# Mutating a nanobody against a PbsX family transcriptional regulator

The target was a PbsX family transcriptional regulator from Bifidobacterium.

Target sequence: MSIKSERVRKGLTQQQLADKVPSMTRGRIAAYETGAIDVGNMTLDMALRFLEAFGRKALARQVRAVLIESPEGSKENDAK

Starting nanobody, numbered sequentially along the chain: EVQLLESGGGEVQPGGSLRLSCAASGFTSSLYVDSWYRQAPGKQREWVSTINLSGRTNYAESVKGRFTISRDNAKNTLYLQMSSLRAEDTAVYYCAKTSYTIGQILFGPPAIYWGQGTLVTVKP

Structure prediction before any mutation:
């Protein structure tokens, strides 16, 4: 699986995906999709923003909760 | 080689204390969650405690106030301090490391690694 396959699954252009991810450009999306930039070099926060853009907001919330609890008083009752 | 090695198990009287250790080696991911699980004879493995990347801890209700999870990042070692031990705490204790690469976060799933287990016996 890849950023391209998830973008296409959501019916998004590269620009539309870039608009959904903070501080992202279409050119960087293209670079991720061609492999010019390694996806593995992405920050955790950026990866979670991509998940949200792919329509996987619940998964992004779960990963954030498991790894780092929210400081905004969101006390999730996760199965731990 | 990825390895998790538990130690510190043994026999103890009710009300006693033990400290379990789990030495980790060969891990390269910077995104992980460390946990303890236990499995009593004839029962399913159950979650005991978790310490997340930021150091926040959570415990199963049955061990809250008696067990403390901690981690020494310089030694790559996870600990479980067990106090006020009861017969029902008798089990094989396993450490687990759930490792998240960015690719696993984006496209799933994370890898979970297990130790071989250390036996804790609380005498009746």
């Amino acid at each position: 699986m890849s950023i391209k396959s998830e973008r296409v699954r959501k019916g998004l252009t590269q620009q539309q995906l870039a608009d959904k991810v903070p501080s992202m450009t279409r050119g960087r999306i293209a670079a991720y999709e061609t492999g010019a930039i390694d996806v593995g070099n992405m920050t955790l926060d950026m990866a979670l923003r991509f998940l949200e853009a792919f329509g996987r907001k619940a998964l992004a919330r779960q990963v954030r909760a498991v790894l780092i609890e929210s400081p905004e008083g969101s006390k999730e009752n996760d199965a731990k | 080689e990825v390895q998790l090695l538990e130690s510190g198990g043994g026999e103890v009287q009710p009300g006693g204390s033990l400290r379990l250790s789990c030495a980790a080696s060969g891990f390269t991911s910077s995104l992980y969650v460390d946990s303890w699980y236990r499995q009593a004879p004839g029962k399913q493995r159950e979650w005991v405690s978790t310490i997340n990347l930021s150091g926040r801890t959570n415990y199963a209700e049955s061990v809250k106030g008696r067990f403390t999870i901690s981690r020494d990042n310089a030694k790559n070692t996870l600990y479980l301090q067990m106090s006020s031990l009861r017969a029902e705490d008798t089990a094989v204790y396993y450490c687990a490391k759930t490792s998240y690469t960015i690719g696993q976060i984006l496209f799933g799933p994370p890898a979970i690694y297990w130790g071989q287990g250390t036996l804790v016996t609380v005498k009746p």

All structures and binding outcomes described here were computed predictions, not measurements.

## Round 1: I102V and F107I

The predicted verdict on I102V with F107I was a greatly impaired binder. In the parent sequence, these CDR3 residues made broad contacts: Ile102 with target Val39, Gly40, Met42 and Ala47, and Phe107 with target Met1, Ser2, Ile3 and Glu6. The variant could not be placed reliably, perhaps because both hydrophobic anchors had shrunk, and it was dropped.

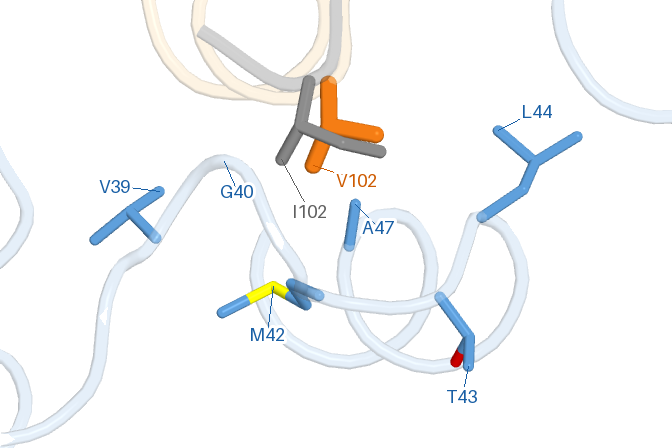
I102V, with the old side chain gray, the new one orange, and target residues including Val39, Met42 and Ala47 blue. Only one of the repeated predictions is pictured each time, with dashes for its possible hydrogen bonds; some don't hold up in repeat predictions, and the text doesn't count them.

## Round 2: N58Y and I102V

In the modelled complex, N58Y with I102V was an affinity-reducing change. Val102, one carbon smaller than isoleucine, still reached target Val39 and Met42 but lost Gly40 and Ala47. In CDR2, Asn58 had no stable partner, and Tyr58 only grazed target Glu69, apparently too little to compensate. Neither mutation was kept.

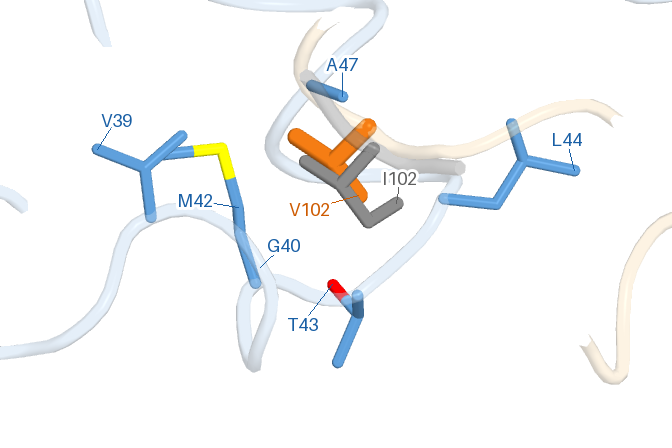
I102V beside target Val39, Gly40, Met42 and Ala47.

## Round 3: N52T and I102L

With N52T and I102L, the nanobody was predicted to bind far less tightly. Asn52 in CDR2 had rested on target Leu67, and Ile102 on the patch around target Met42. Leucine branches differently from isoleucine and may have fitted poorly, but no dependable pose emerged to show this. The parent sequence stood.

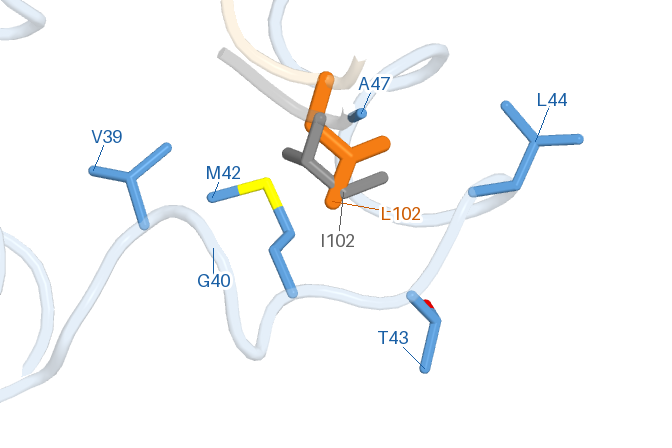
I102L near target Val39, Met42, Leu44 and Ala47.

## Round 4: I102L and F107T

The modelled interface after I102L and F107T was plausibly less stable. The pair reshaped the side chain facing target Met42 and put a small polar group where a ring had covered the target's N-terminus. Lost packing was a likely cause, though the variant's placement was uncertain. It was set aside.

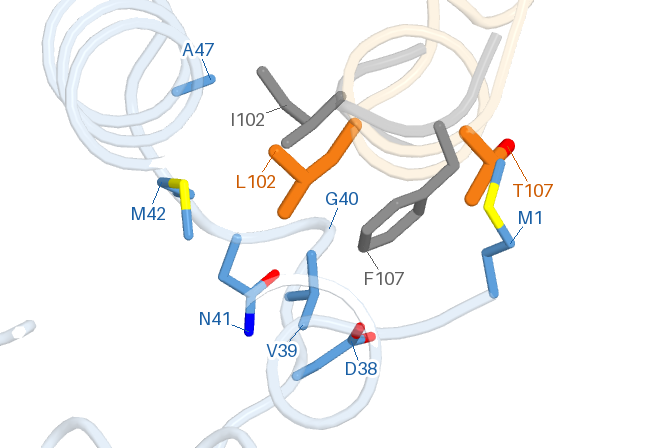
I102L and F107T laid onto the earlier design's pose, with target Met1, Val39, Met42 and Ala47.

## Round 5: L53R and F107I

For L53R with F107I, the computed verdict was an impaired binder. Leu53 in CDR2 had shared a main-chain hydrogen bond with target Leu67. Arginine could in principle keep that bond, but it added charge while position 107 lost its ring against the target's N-terminus. No convincing pose distinguished these effects, and both mutations were discarded.

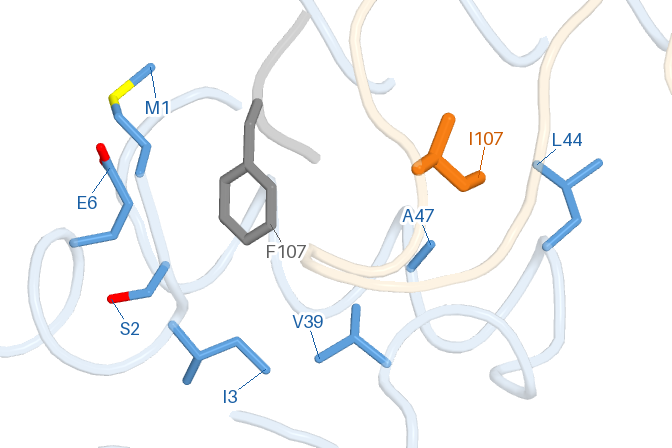
F107I superposed on the earlier design's pose, beside target Met1, Ser2, Ile3 and Glu6.

## Round 6: G103E and A111T

G103E with A111T was predicted to be an affinity-enhancing change. Neither CDR3 position had touched the target consistently, and Thr111 still did not. Glu103 lay near target Asp38, a pairing of like charges that would ordinarily repel, so the contacts did not explain the gain. Replacing glycine may have stiffened the loop. Both mutations entered the parent sequence.

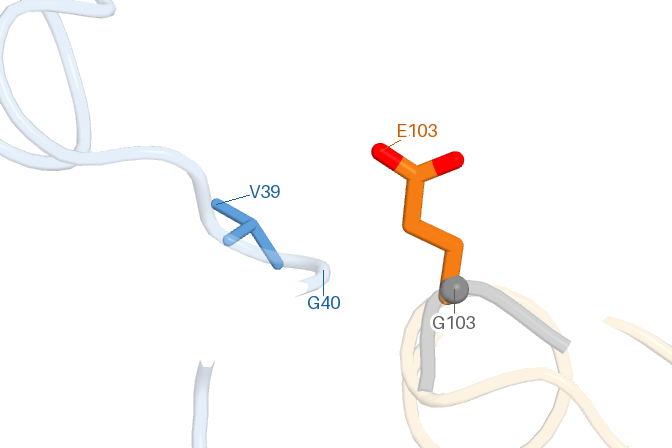
G103E beside target Val39 and Gly40.

## Round 7: N52T and T111A

With N52T and the reversion T111A, the modelled nanobody appeared to bind about as tightly. Asn52 had by now lain against target Leu67 and Ile68 and hydrogen-bonded to the backbone of Ile68 and Glu69. Thr52 met target Val66 instead, and the main-chain bond from binder Leu53 moved from target Leu67 to Val66. Binder Ser54 lost its bond to target Ile68, while binder Leu31 and Trp47 picked up target Leu67 and Lys80, respectively.

The new contacts may have offset the lost ones. Position 111 stayed out of contact, and the parent sequence was retained.

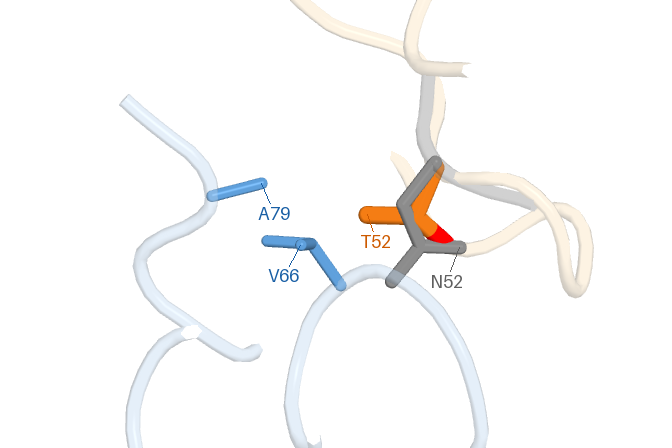
N52T with target Val66 and Ala79, the old binder laid onto the new pose.

## Round 8: L53F and F107R

After L53F and F107R, the interface was predicted to be much less stable. Phe53 added bulk where the binder's backbone paired with target Leu67, and Arg107 brought charge to a position that had covered target Met1 and Ile3. A salt bridge to target Glu6 was conceivable, but no reliable pose supported one. The pair was dropped.

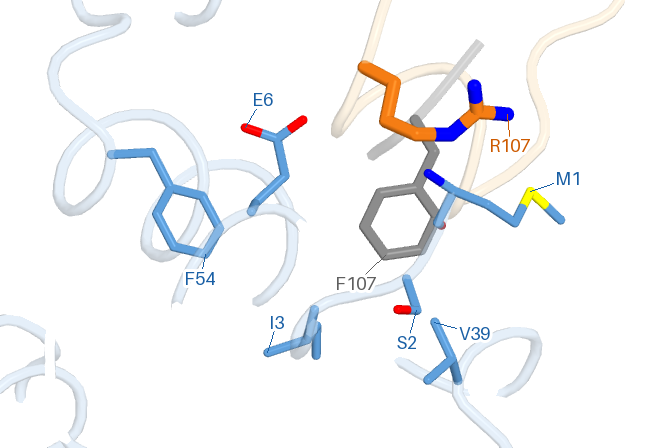
F107R among target Met1, Ile3, Glu6 and Phe54.

## Round 9: Y100F and F107L

The prediction for Y100F with F107L was a severely impaired binder. Phe100 in CDR3 sat on target Leu67 as tyrosine had, whereas Leu107 kept target Met1 and Ser2 but lost Ile3 and Glu6. Binder Ile102 gained target Leu44, but binder Val33, Asn52 and Leu53 all lost contacts with target Leu67. Two conservative mutations thus seemed to loosen both patches, and neither was carried forward.

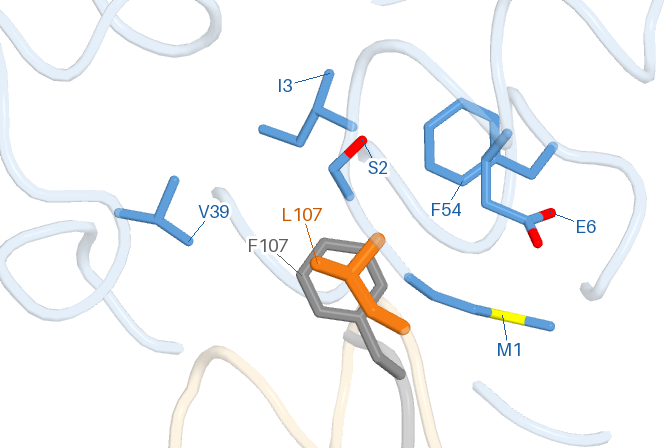
F107L with target Met1, Ser2, Ile3 and Glu6.

## Round 10: Y32M and N52E

For the computed complex, Y32M with N52E was affinity-reducing. Position 32 in CDR1 only brushed target Leu67 before and after. Glu52 gave up asparagine's bonds to the backbone of target Ile68 and Glu69 and lay on Val66, while binder Leu53 and Ser54 lost their hydrogen bonds too. A carboxylate cannot donate to backbone carbonyls, which may have contributed. The parent sequence stayed unchanged.

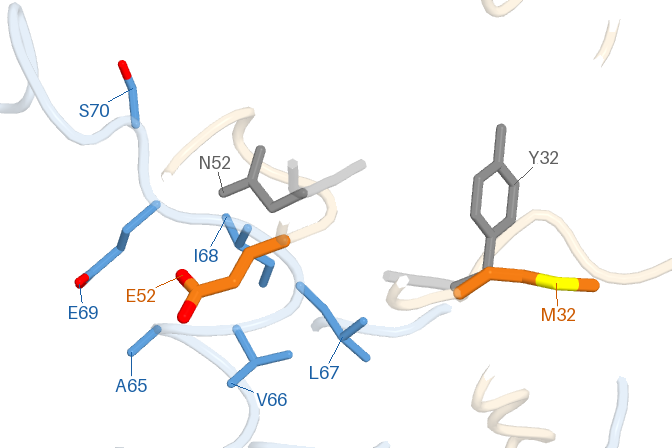
N52E and Y32M along the target stretch from Ala65 to Ser70.

## Round 11: L53F and I105L

With L53F and I105L, the nanobody was expected to bind far less tightly. The pose shifted: Phe53 lay against target Leu59, Gln62 and Val63, and position 105 in CDR3 moved from target Val63 to Leu51 and Leu59. The main-chain bond to target Leu67 disappeared, as did binder Val33's packing against target Val66 and Leu67. The new contacts apparently could not replace that arrangement, and the variant was discarded.

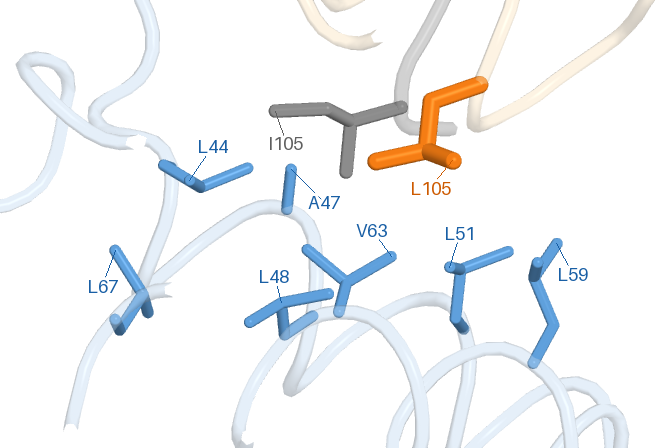
I105L among target Leu48, Leu51, Leu59 and Val63.

## Round 12: R56N and T98L

The computed interface after R56N and T98L was plausibly more stable. Arg56 in CDR2 had leaned on target Glu69 and Ser70; Asn56 kept both and added a hydrogen bond to the backbone of target Ile68. A short amide suits exposed main chain. In CDR3, Leu98 just reached target Val66, where threonine had made no lasting contact.

Binder Leu31 and Ser54 gained packing against target Leu44 and Ile68, respectively, and binder Ile105 traded target Val63 for Ala47. Either mutation could have driven the gain, and both joined the parent sequence.

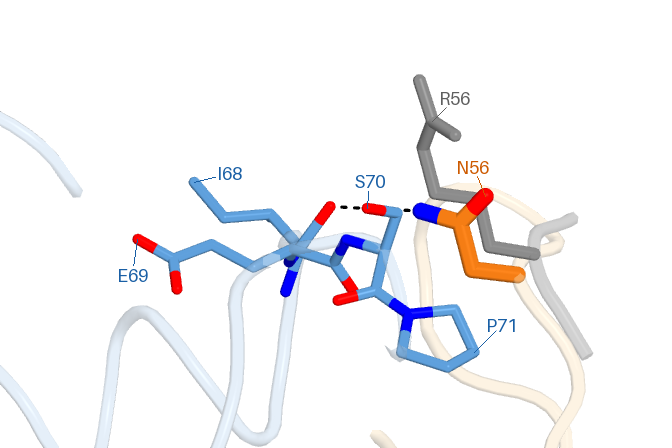
R56N beside target Ile68, Glu69, Ser70 and Pro71.

## Round 13: L31F and N58K

The predicted verdict on L31F with N58K was a roughly equivalent binder. Phe31 in CDR1 kept leucine's contact with target Leu44 and added Leu67, while Lys58 rested on target Pro71 as asparagine had. Binder Asn56 lost target Glu69 and binder Ile105 lost target Ala47, perhaps cancelling any benefit. The pair was not adopted.

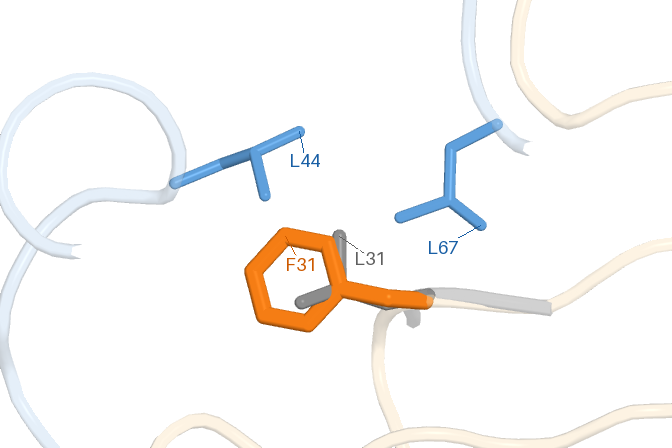
L31F with target Leu44 and Leu67.

## Round 14: I105T and F107W

In the modelled complex, I105T with F107W was a strongly affinity-reducing change. Thr105 kept target Leu44 and exchanged Ala47 for Val63, bringing a hydroxyl into nonpolar surroundings. Trp107 held all of phenylalanine's partners and added target Phe54, but binder Leu106 came away from target Met42 and Phe50. The larger ring may have displaced its neighbour. Neither mutation was kept.

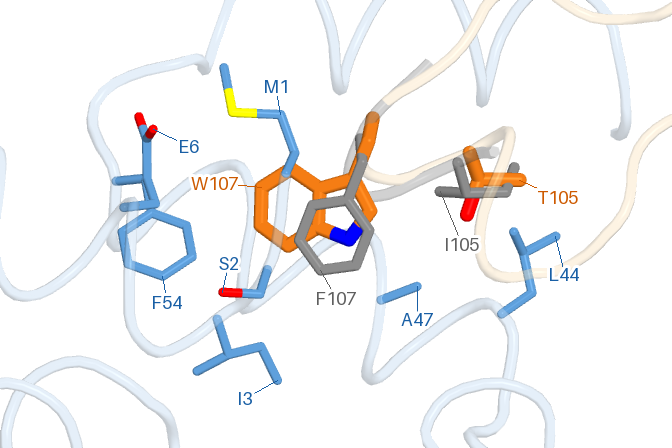
F107W and I105T with target Met1, Ile3, Leu44, Ala47 and Phe54.

## Round 15: N56L and F107N

With N56L and F107N, the nanobody was predicted to bind less tightly. Leu56 could not make the amide's bond to target Ile68 and only skimmed that loop. Asn107 touched target Met1 and bonded to its backbone but lost Ser2, Ile3 and Glu6, and binder Leu106 again left target Met42 and Phe50. The new polar bond seemed a poor trade, and the parent sequence stood.

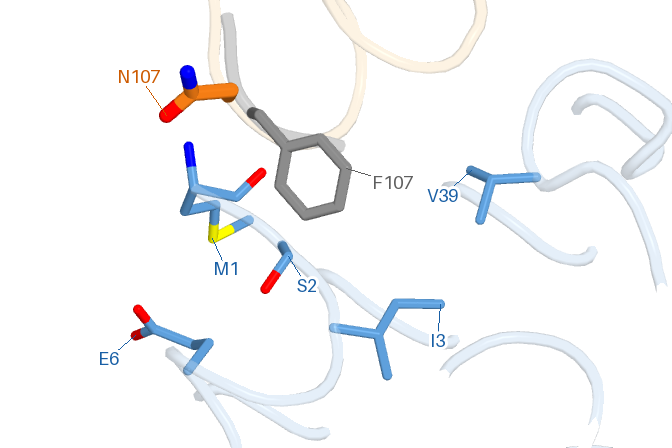
F107N near target Met1, Ser2, Ile3 and Glu6.

## Round 16: S30R and L31F

After S30R and L31F, the modelled interface was plausibly more stable. Ser30 in CDR1 had no regular partner, whereas Arg30, a long hydrogen-bond donor, reached the backbone of target Gly40 and Met42. Phe31 again spanned target Leu44 and Leu67, and binder Ile105 regained target Val63. The neutral result in round 13 pointed toward Arg30, although neither mutation was tested alone. Both entered the parent sequence.

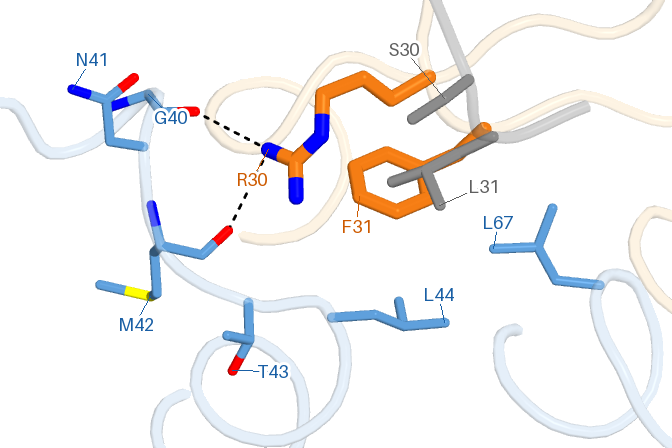
L31F and S30R with target Gly40, Met42, Leu44 and Leu67.

## Round 17: T50I and N52S

For T50I with N52S, the computed verdict was a greatly impaired binder. Ile50 in CDR2 grazed target Ser70, where threonine had made no persistent contact. Ser52 bonded to the backbone of target Ile68 but lacked asparagine's packing against Leu67 and Ile68 and its bond to Glu69. Serine may have been too small here, though these local changes hardly explained so large a drop. The pair was discarded.

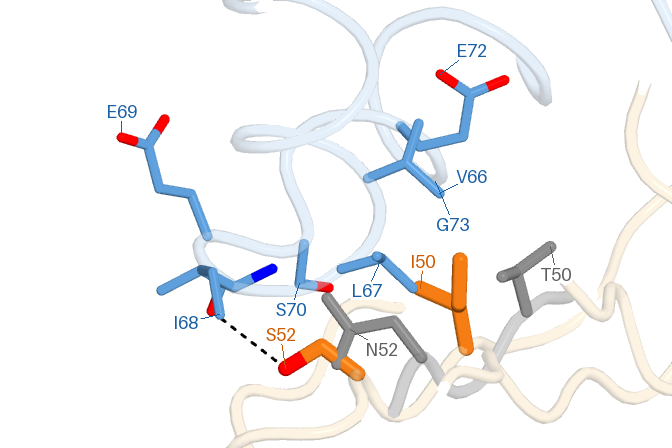
N52S and T50I beside target Leu67, Ile68, Glu69 and Ser70.

## Round 18: F31W and L106Y

F31W with L106Y was predicted to be a sharply affinity-reducing change. Trp31 lay on target Thr43 and Leu44 and no longer bridged to Leu67. Tyr106 left target Met42, Ala47 and Phe50 for Leu51 and a backbone hydrogen bond with the target's Arg56. Binder Ile102 and Ile105 lost target Gly40 and Val63, respectively. Either ring may have been too large for its site, and neither was kept.

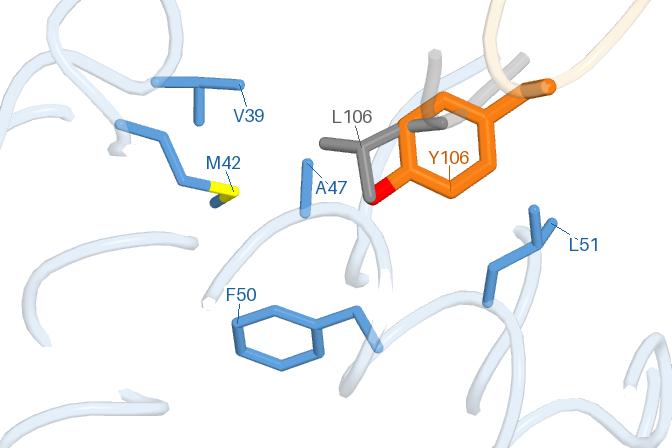
L106Y among target Met42, Ala47, Phe50 and Leu51.

## What this target wants from a binder

The best design came from round 16. It carried S30R, L31F, R56N, T98L, G103E and A111T, and was predicted to bind far better than the starting nanobody, with a confidently modelled interface.

Final sequence: EVQLLESGGGEVQPGGSLRLSCAASGFTSRFYVDSWYRQAPGKQREWVSTINLSGNTNYAESVKGRFTISRDNAKNTLYLQMSSLRAEDTAVYYCAKLSYTIEQILFGPPTIYWGQGTLVTVKP

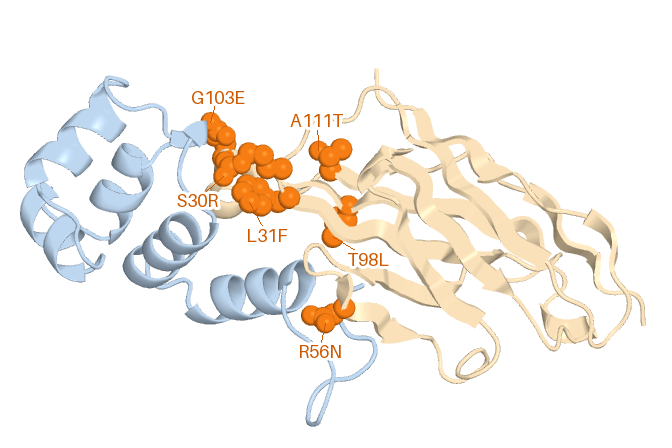
The final complex, with the target pale blue, the binder pale orange and side chains that differ from the start as orange spheres.

The predictions favored a closely fitted hydrophobic CDR3: Ile102 against target Val39, Gly40, Met42 and Ala47; Ile105 against target Val63; Leu106 against target Met42, Ala47 and Phe50; and Phe107 across the target's N-terminus. Glu103, despite nearby target Asp38, ended up hydrogen-bonded to the backbone of target Gly40.

They also favored nonpolar packing around target Leu67, supplied by binder Phe31, Val33 and Tyr100, and hydrogen bonds to the target's exposed main chain. The backbone of binder Leu53 paired with target Leu67, the short polar binder residues Asn52, Ser54 and Asn56 engaged target Ile68 and Glu69, and binder Arg30 reached target Gly40 and Met42.

Because mutations came in pairs, preferences at single positions remained inferences. Within that limit, the predictions argued against replacing binder Phe107, reshaping Ile102 or Ile105, enlarging positions 53 or 106, or placing tryptophan at 31, glutamate or serine at 52, or leucine at 56.